Mutants of a nanobody against a Pseudomonadota tail fiber protein

The surface covered by this nanobody, on a tail fiber protein from Pseudomonadota, was built mostly from helices, with adjoining loops and a mix of hydrophobic and polar side chains.

The target sequence, possibly one domain of the protein: MQSIETHETNPSVDDNSVTLDTPISRGKTTINTLNLRKPQSGELRGVQLIELLNMDVATLIKILPRITSPSITAPEAAGMDPADLLACGSKISAFLLQKSVKTDVCLVA

The starting nanobody: QLQLVESGGGLVQAGGSMRLSCAASRNANIVIMGWHRQAPGKQRELVAKIQGLLANYADSVKGRFTISRDNTKNTVYLQMNSLKVEDTAVYYCMAWAWDDRRPYWGQGTQVTVSS

Here is the predicted structure of the unmutated complex.
């Protein structure tokens, strides 16, 4: 085992995708993975940031159509497995929180 | 000022269970609550955190510890089962408050697990 914990640890550069536990069906095809992107200011219309940060379900359903690839619909978002929806919420929260907040709440040495 | 008050620590035998509680003195739109611990001679480490319904755990406690939150009481809980001697530490409550844009820390509660 190493003598002490190292200081160098990087998260994966692919952290903007969510592999769905319950794929979304579109007739003959399925969506197995959603790629999320950082919302632009206009895409936050009708959305309060505190609701996103608290993983509010109605708010997640509202924003996911705007920022997913493939783009999903509001009914599709509303029918998602809750675990998959919360995984999306986690990614969105990471886009919106400054690095200093992430450091404050995760004291990894 | 937001104050965090921990309770529930103490002495427990290995294999036993203990529940920690931490109450925040006011609702400051607390986005994240969590527990950290510091064992003698070691650095403080994250044990568990909760944001909305999403909980995350250190690998060393997965399957044994459960974090939960009661937003109506501004309170976070840590249920600790199957306790081991290496879980002995001072446990600190943490809350990151959106209104204040900063973290707050409790004063800590001692958990001692004896063999």
């Amino acid at each position: 085992m190493q003598s002490i914990e190292t200081h160098e640890t990087n998260p994966s550069v692919d952290d903007n995708s969510v592999t769905l536990d319950t794929p979304i069906s579109r007739g003959k095809t399925t969506i197995n993975t959603l790629n999320l992107r950082k919302p632009q200011s206009g895409e936050l219309r009708g959305v309060q940031l505190i609701e996103l940060l608290n993983m509010d379900v109605a708010t997640l359903i509202k924003i996911l159509p705007r920022i997913t690839s493939p783009s999903i619909t509001a009914p599709e978002a509303a029918g998602m497995d809750p675990a998959d929806l919360l995984a999306c919420g986690s990614k969105i929260s990471a886009f919106l929180l400054q690095k200093s907040v992430k450091t404050d709440v995760c004291l990894v040495a | 000022q937001l104050q965090l008050v921990e309770s529930g620590g103490g002495l427990v035998q290995a294999g036993g269970s203990m529940r920690l509680s931490c109450a925040a003195s006011r609702n400051a739109n607390i986005v994240i609550m969590g527990w950290h611990r510091q064992a003698p001679g070691k650095q403080r480490e994250l044990v568990a955190k909760i944001q909305g319904l999403l909980a995350n755990y250190a690998d060393s406690v997965k399957g044994r510890f459960t974090i939960s939150r009661d937003n109506t009481k501004n309170t976070v809980y840590l249920q600790m089962n199957s306790l081991k001697v290496e879980d002995t530490a001072v446990y600190y409550c943490m809350a990151w408050a959106w209104d204040d844009r900063r973290p707050y820390w409790g004063q800590g509660t001692q958990v001692t697990v004896s063999s």

Every structure here was computed, and every verdict on binding was drawn from those models without any measurement. Each mutant was made from, and compared with, the best design so far, called the incumbent.

1. Q51T, in CDR2, ranked lower than the starting design. Gln51 had hydrogen-bonded to the target's Ser93 and Leu53 backbone while resting against its Met55. With threonine, the complex could not be modelled confidently, perhaps because the shorter side chain could not span those polar partners.

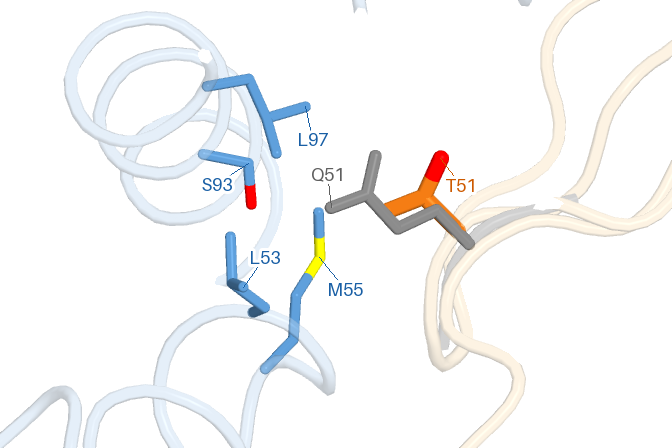
Q51T, with the old side chain in gray, the new one in orange, and target Leu53, Met55, Ser93 and Leu97 in blue. Here and below, any dashes link polar atoms that lie close in one sampled model; a bond that most other predictions lack is treated as absent in the text.

2. L53R, also in CDR2, left predicted affinity about the same and was not kept. The nanobody's own Leu53 had lain against target Leu86, whereas arginine only grazed target Met55, Val57 and Leu86. Close hydrophobic packing seemed dispensable here.

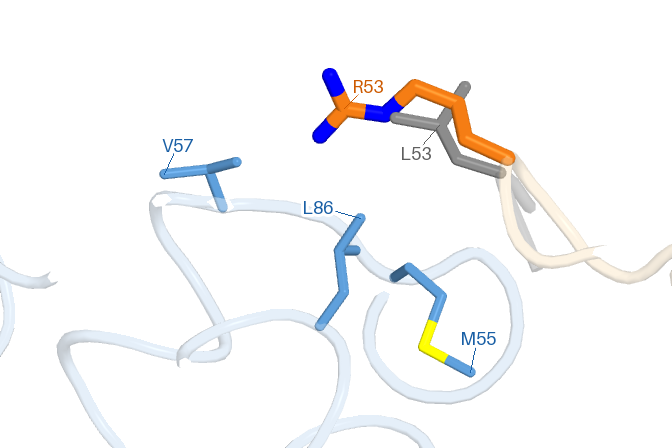
L53R beside target Met55, Val57 and Leu86.

3. With N29Y in CDR1, the modelled interface deteriorated. Asn29 had sat against target Ile50, and the mutant had no reliable placement. An aromatic ring can pair well with isoleucine, but this one may have been too bulky.

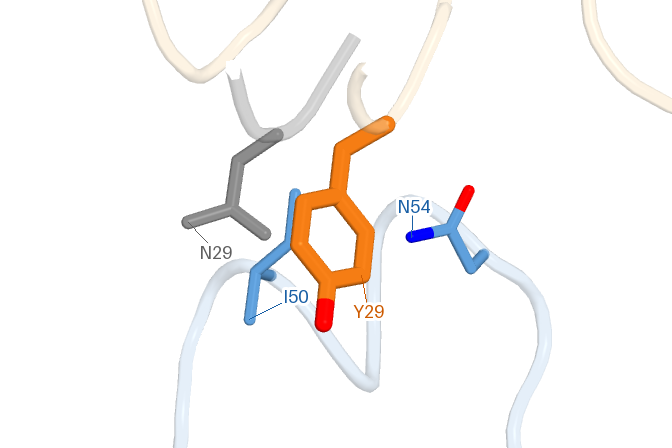
N29Y near target Ile50 and Asn54.

4. The CDR2 mutation A55P ranked about level with the incumbent, so alanine stayed. Neither residue touched the target consistently. Proline, which restricts the backbone, cost the contact between nanobody Leu53 and target Leu86, again suggesting that this contact mattered little.

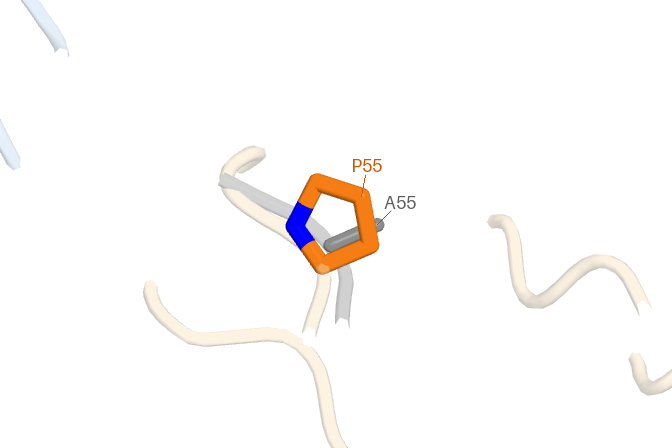
A55P, with no target residue close enough to be drawn.

5. V31N, in CDR1, was predicted to impair binding. Val31 had made a hydrophobic contact with target Leu53, and no convincing complex emerged with asparagine. A polar amide was probably a poor partner for that leucine.

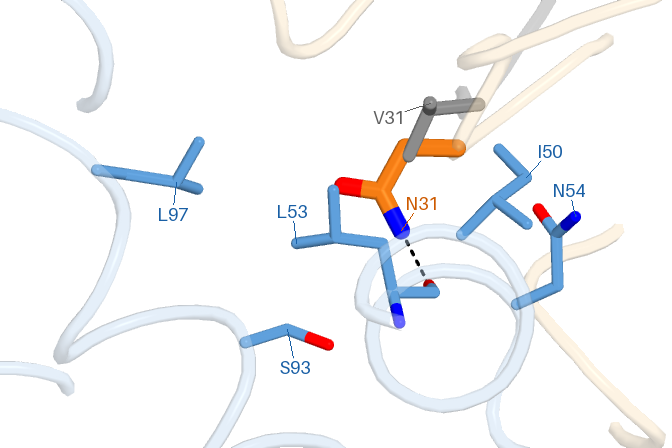
V31N among target Ile50, Leu53, Asn54, Ser93 and Leu97.

6. L54I, in CDR2, was inferior by the score. Leu54 had leaned on target Ser90, but the mutant's docking was uncertain. Isoleucine has the same volume and branches closer to the backbone, so shape was the likely difficulty.

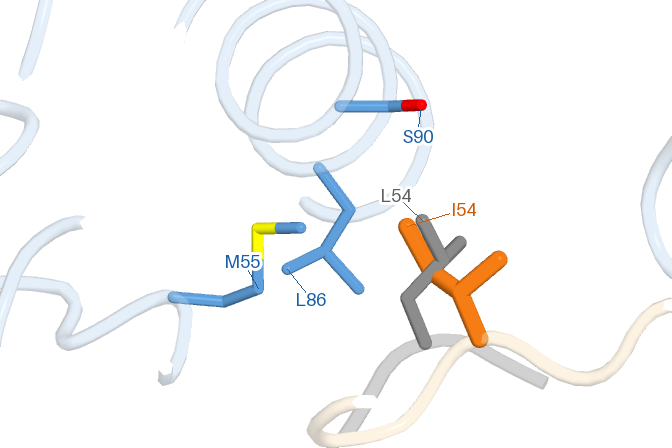
L54I alongside target Met55, Leu86 and Ser90.

7. Predicted affinity decreased with I32W in CDR1. Ile32 had nestled against target Val105, a pairing of compact aliphatic groups. Tryptophan left the nanobody without a dependable position, possibly because its broad ring crowded the site.

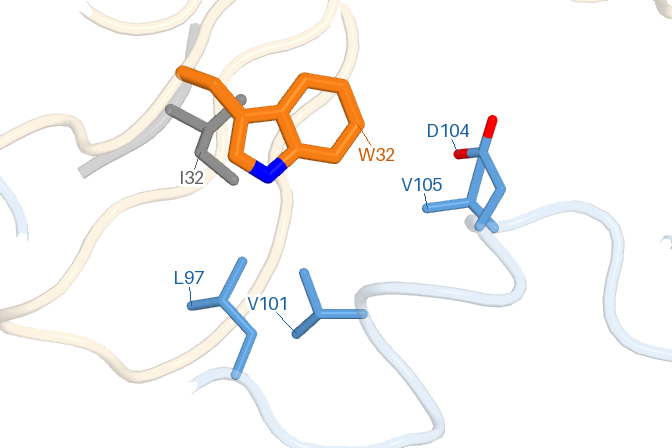
I32W with target Leu97, Val101, Asp104 and Val105.

8. V31Q, back in CDR1, ranked below the incumbent. Valine's contact with target Leu53 gave way to an arrangement too uncertain to interpret. Glutamine reaches farther than asparagine, yet both lost ground, which pointed to their shared polarity or their departure from valine's shape.

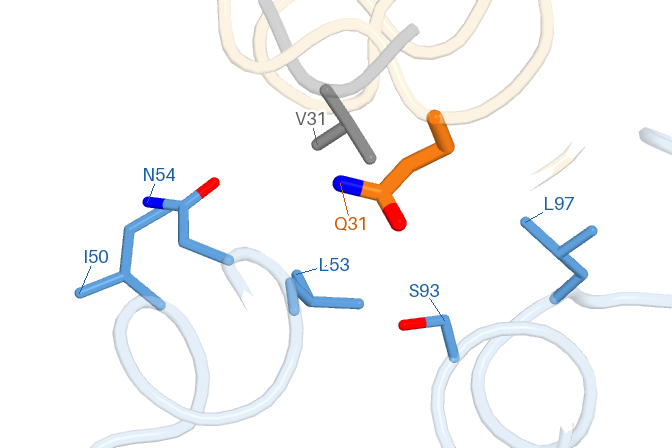
V31Q among target Ile50, Leu53, Asn54, Ser93 and Leu97.

9. In CDR3, W96V decreased predicted affinity. Trp96 had covered target Val101, Asp104 and Val105 and hydrogen-bonded to the aspartate. The valine mutant could not be placed with confidence, and its short side chain plausibly reached too little of that helix.

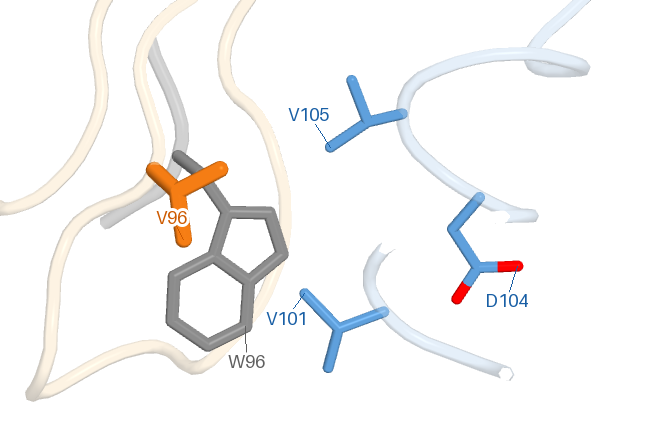
W96V facing target Val101, Asp104 and Val105.

10. W96R, at the same position, was also predicted to impair binding. Arginine might in principle have paired with target Asp104, but no trustworthy complex supported that idea. Its charge may have suited the target's neighbouring valines less well than the tryptophan ring had.

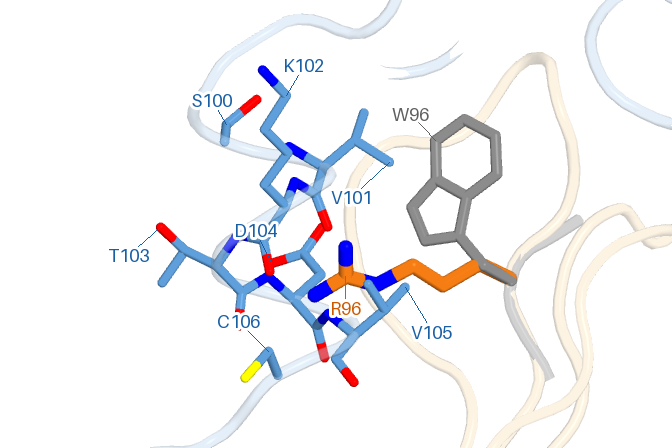
W96R laid onto the earlier design's pose, with target residues Ser100 through Cys106.

11. N56E, in CDR2, ranked far higher and became the incumbent. Asn56 had made no consistent contact, whereas glutamate, longer by one carbon, hydrogen-bonded to target Ser90. Packing also appeared between nanobody Leu46 and target Leu107, nanobody Gln51 and target Leu53, and nanobody Leu54 and target Met55. The new bond may have helped seat the whole interface.

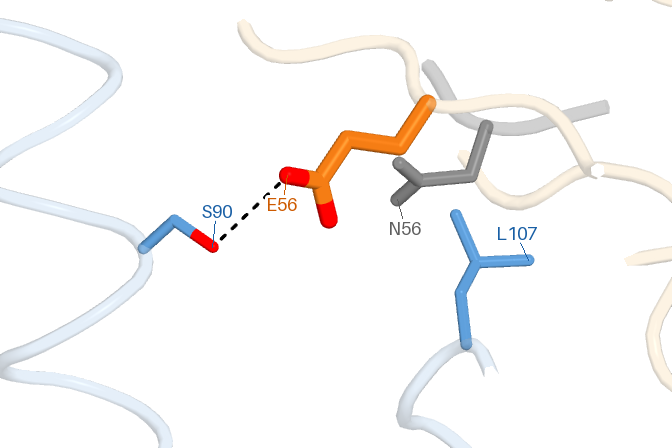
N56E beside target Ser90 and Leu107.

12. Added to the design carrying Glu56, the CDR1 mutation N29E was inferior by the score. Asparagine had fitted against target Ile50, which glutamate merely brushed. Like tyrosine, glutamate may have been too large, and its charge offered nothing to a hydrophobic partner.

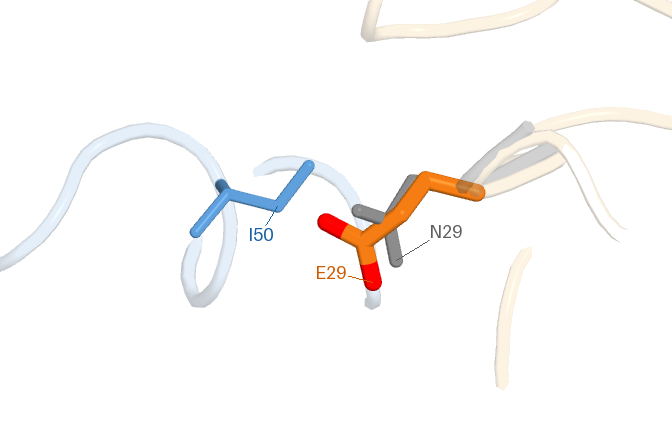
N29E next to target Ile50.

13. Y57M, in CDR2, made no appreciable difference to the ranking and was not carried forward. Both side chains only skimmed target Leu107, consistent with a peripheral position. Nanobody Glu56 gained packing against that leucine without evident benefit.

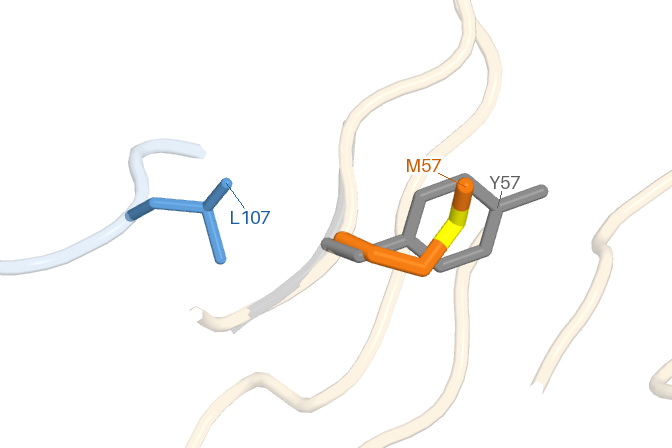
Y57M near target Leu107.

14. The modelled interface deteriorated with I32L in CDR1. Leucine did not maintain isoleucine's contact with target Val105, and nanobody Met94 lost that valine too. A new contact between nanobody Val31 and target Ile50 did not compensate. Together with the tryptophan mutant, this suggested a need for isoleucine's particular shape.

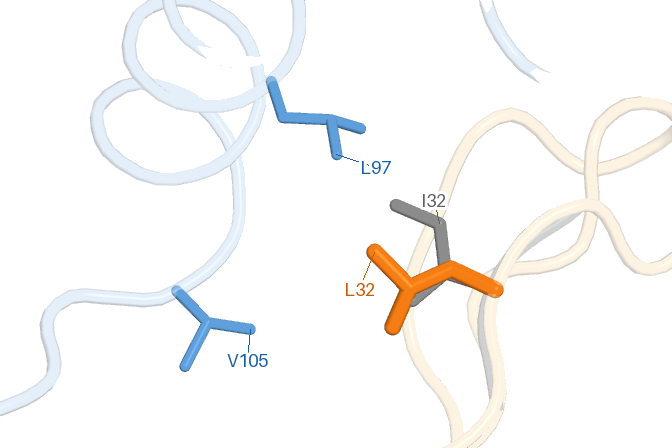
I32L with target Leu97 and Val105.

15. Predicted affinity decreased sharply with E56F in CDR2. Phenylalanine could not supply glutamate's hydrogen bond to target Ser90, and the binding arrangement became uncertain. Since asparagine had also been much poorer, the position appeared to need both reach and a hydrogen-bond acceptor.

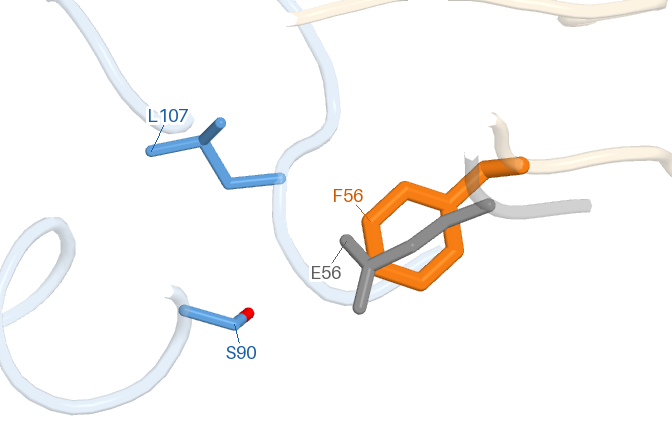
E56F beside target Ser90 and Leu107.

16. W96L, in CDR3, was about equal by the score, and the incumbent stood. By now Trp96 lay against target Leu97 and Val101. Leucine retained the Val101 contact, while nanobody Val31 picked up target Ile50. A hydrophobic side chain longer than valine may have sufficed, although valine and arginine had been tried before Glu56 was present.

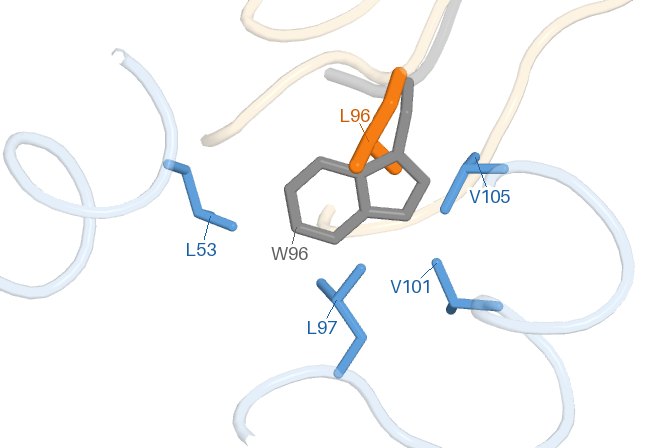
W96L among target Leu53, Leu97, Val101 and Val105.

17. Q51Y, in CDR2, ranked far lower. Gln51 had been tucked against target Leu53 and Met55, bonding to the backbone of the former and to target Ser93. Tyrosine gave no credible complex. Like threonine, the rigid ring presumably could not reproduce the bridge made by glutamine's flexible amide.

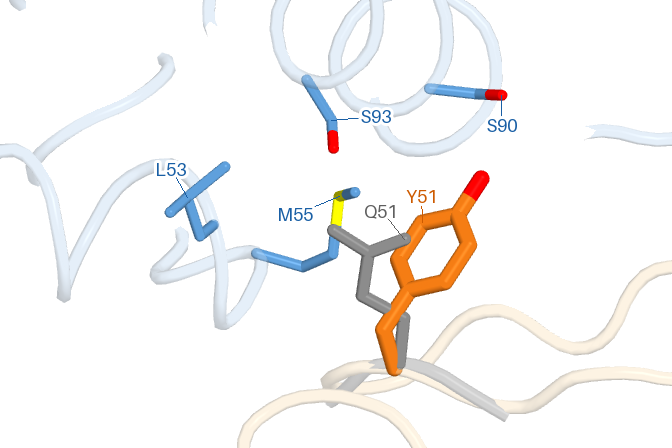
Q51Y laid onto the earlier design's pose, with target Leu53, Met55, Ser90 and Ser93.

18. W98M, in CDR3, was predicted to impair binding. Trp98 had spread across target Leu49, Ile50 and Leu53, and methionine kept Leu49 and Ile50 but missed Leu53. The slender chain probably covered this hydrophobic helix face less fully than the ring.

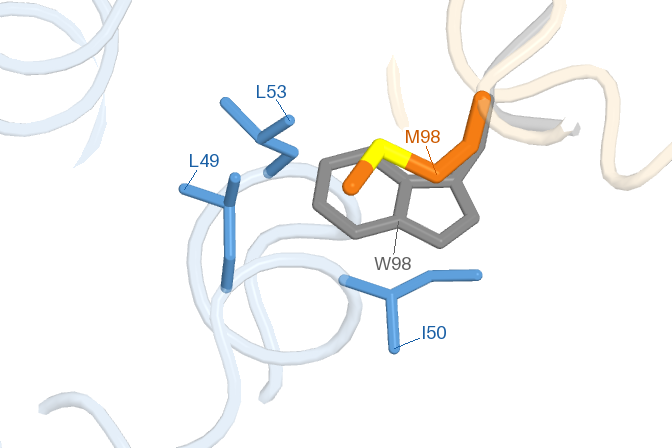
W98M facing target Leu49, Ile50 and Leu53.

19. With P103V in CDR3, predicted affinity increased, and the mutant became the incumbent. Proline had scarcely reached target Asp104, while valine settled against it, although nanobody Gln51 lost its packing against target Leu53. Valine cannot pair with a charge, so the gain may have come from closer fit or a less constrained backbone.

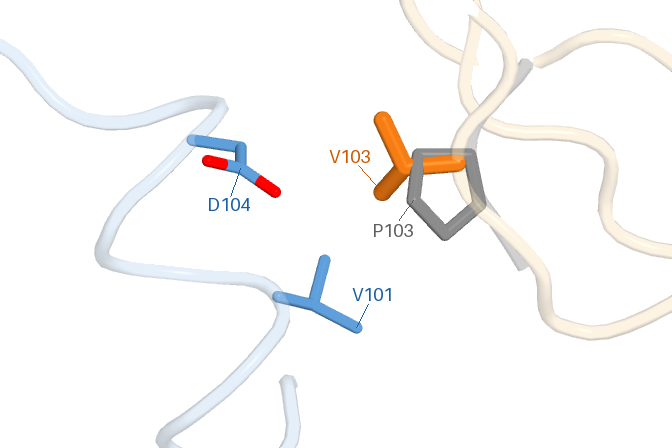
P103V near target Val101 and Asp104.

The best design overall carried N56E and P103V. It ranked far higher than the start, and its interface was predicted with moderate confidence.

Its sequence: QLQLVESGGGLVQAGGSMRLSCAASRNANIVIMGWHRQAPGKQRELVAKIQGLLAEYADSVKGRFTISRDNTKNTVYLQMNSLKVEDTAVYYCMAWAWDDRRVYWGQGTQVTVSS

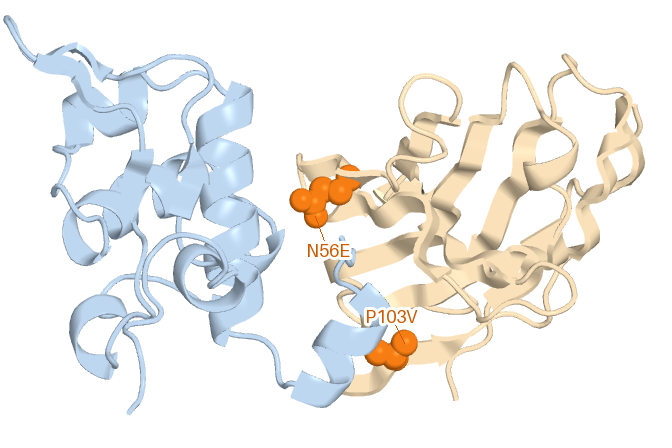
The whole final complex, with the target in pale blue, the nanobody in pale orange, and side chains that differ from the start as orange spheres.

Against this target, the predictions favored well-placed polar groups amid closely fitted hydrophobic ones. In CDR2, that meant Glu56 reaching target Ser90, Gln51 bridging the target's Ser93 and Leu53 backbone, and Leu54 lying against target Met55 and Ser90. The target helix bearing Ile50 and Leu53 was best served by the nanobody's small Asn29, nonpolar Val31 and broad Trp98. Toward the target's C-terminus, the models preferred Ile32 against target Val105, Val103 against target Asp104, and tryptophan or leucine at position 96 against target Val101. Nanobody His36, Leu46, Lys49, Met94 and Trp105 also contacted that end but were never varied.

Nanobody positions 53, 55 and 57 tolerated the mutations tried, without gain. The predictions argued against aromatic rings at positions 29, 32, 51 and 56, glutamate at 29, amides at 31, threonine at 51, valine or arginine at 96, and methionine at 98. At positions 32 and 54, they disfavored even an exchange between leucine and isoleucine.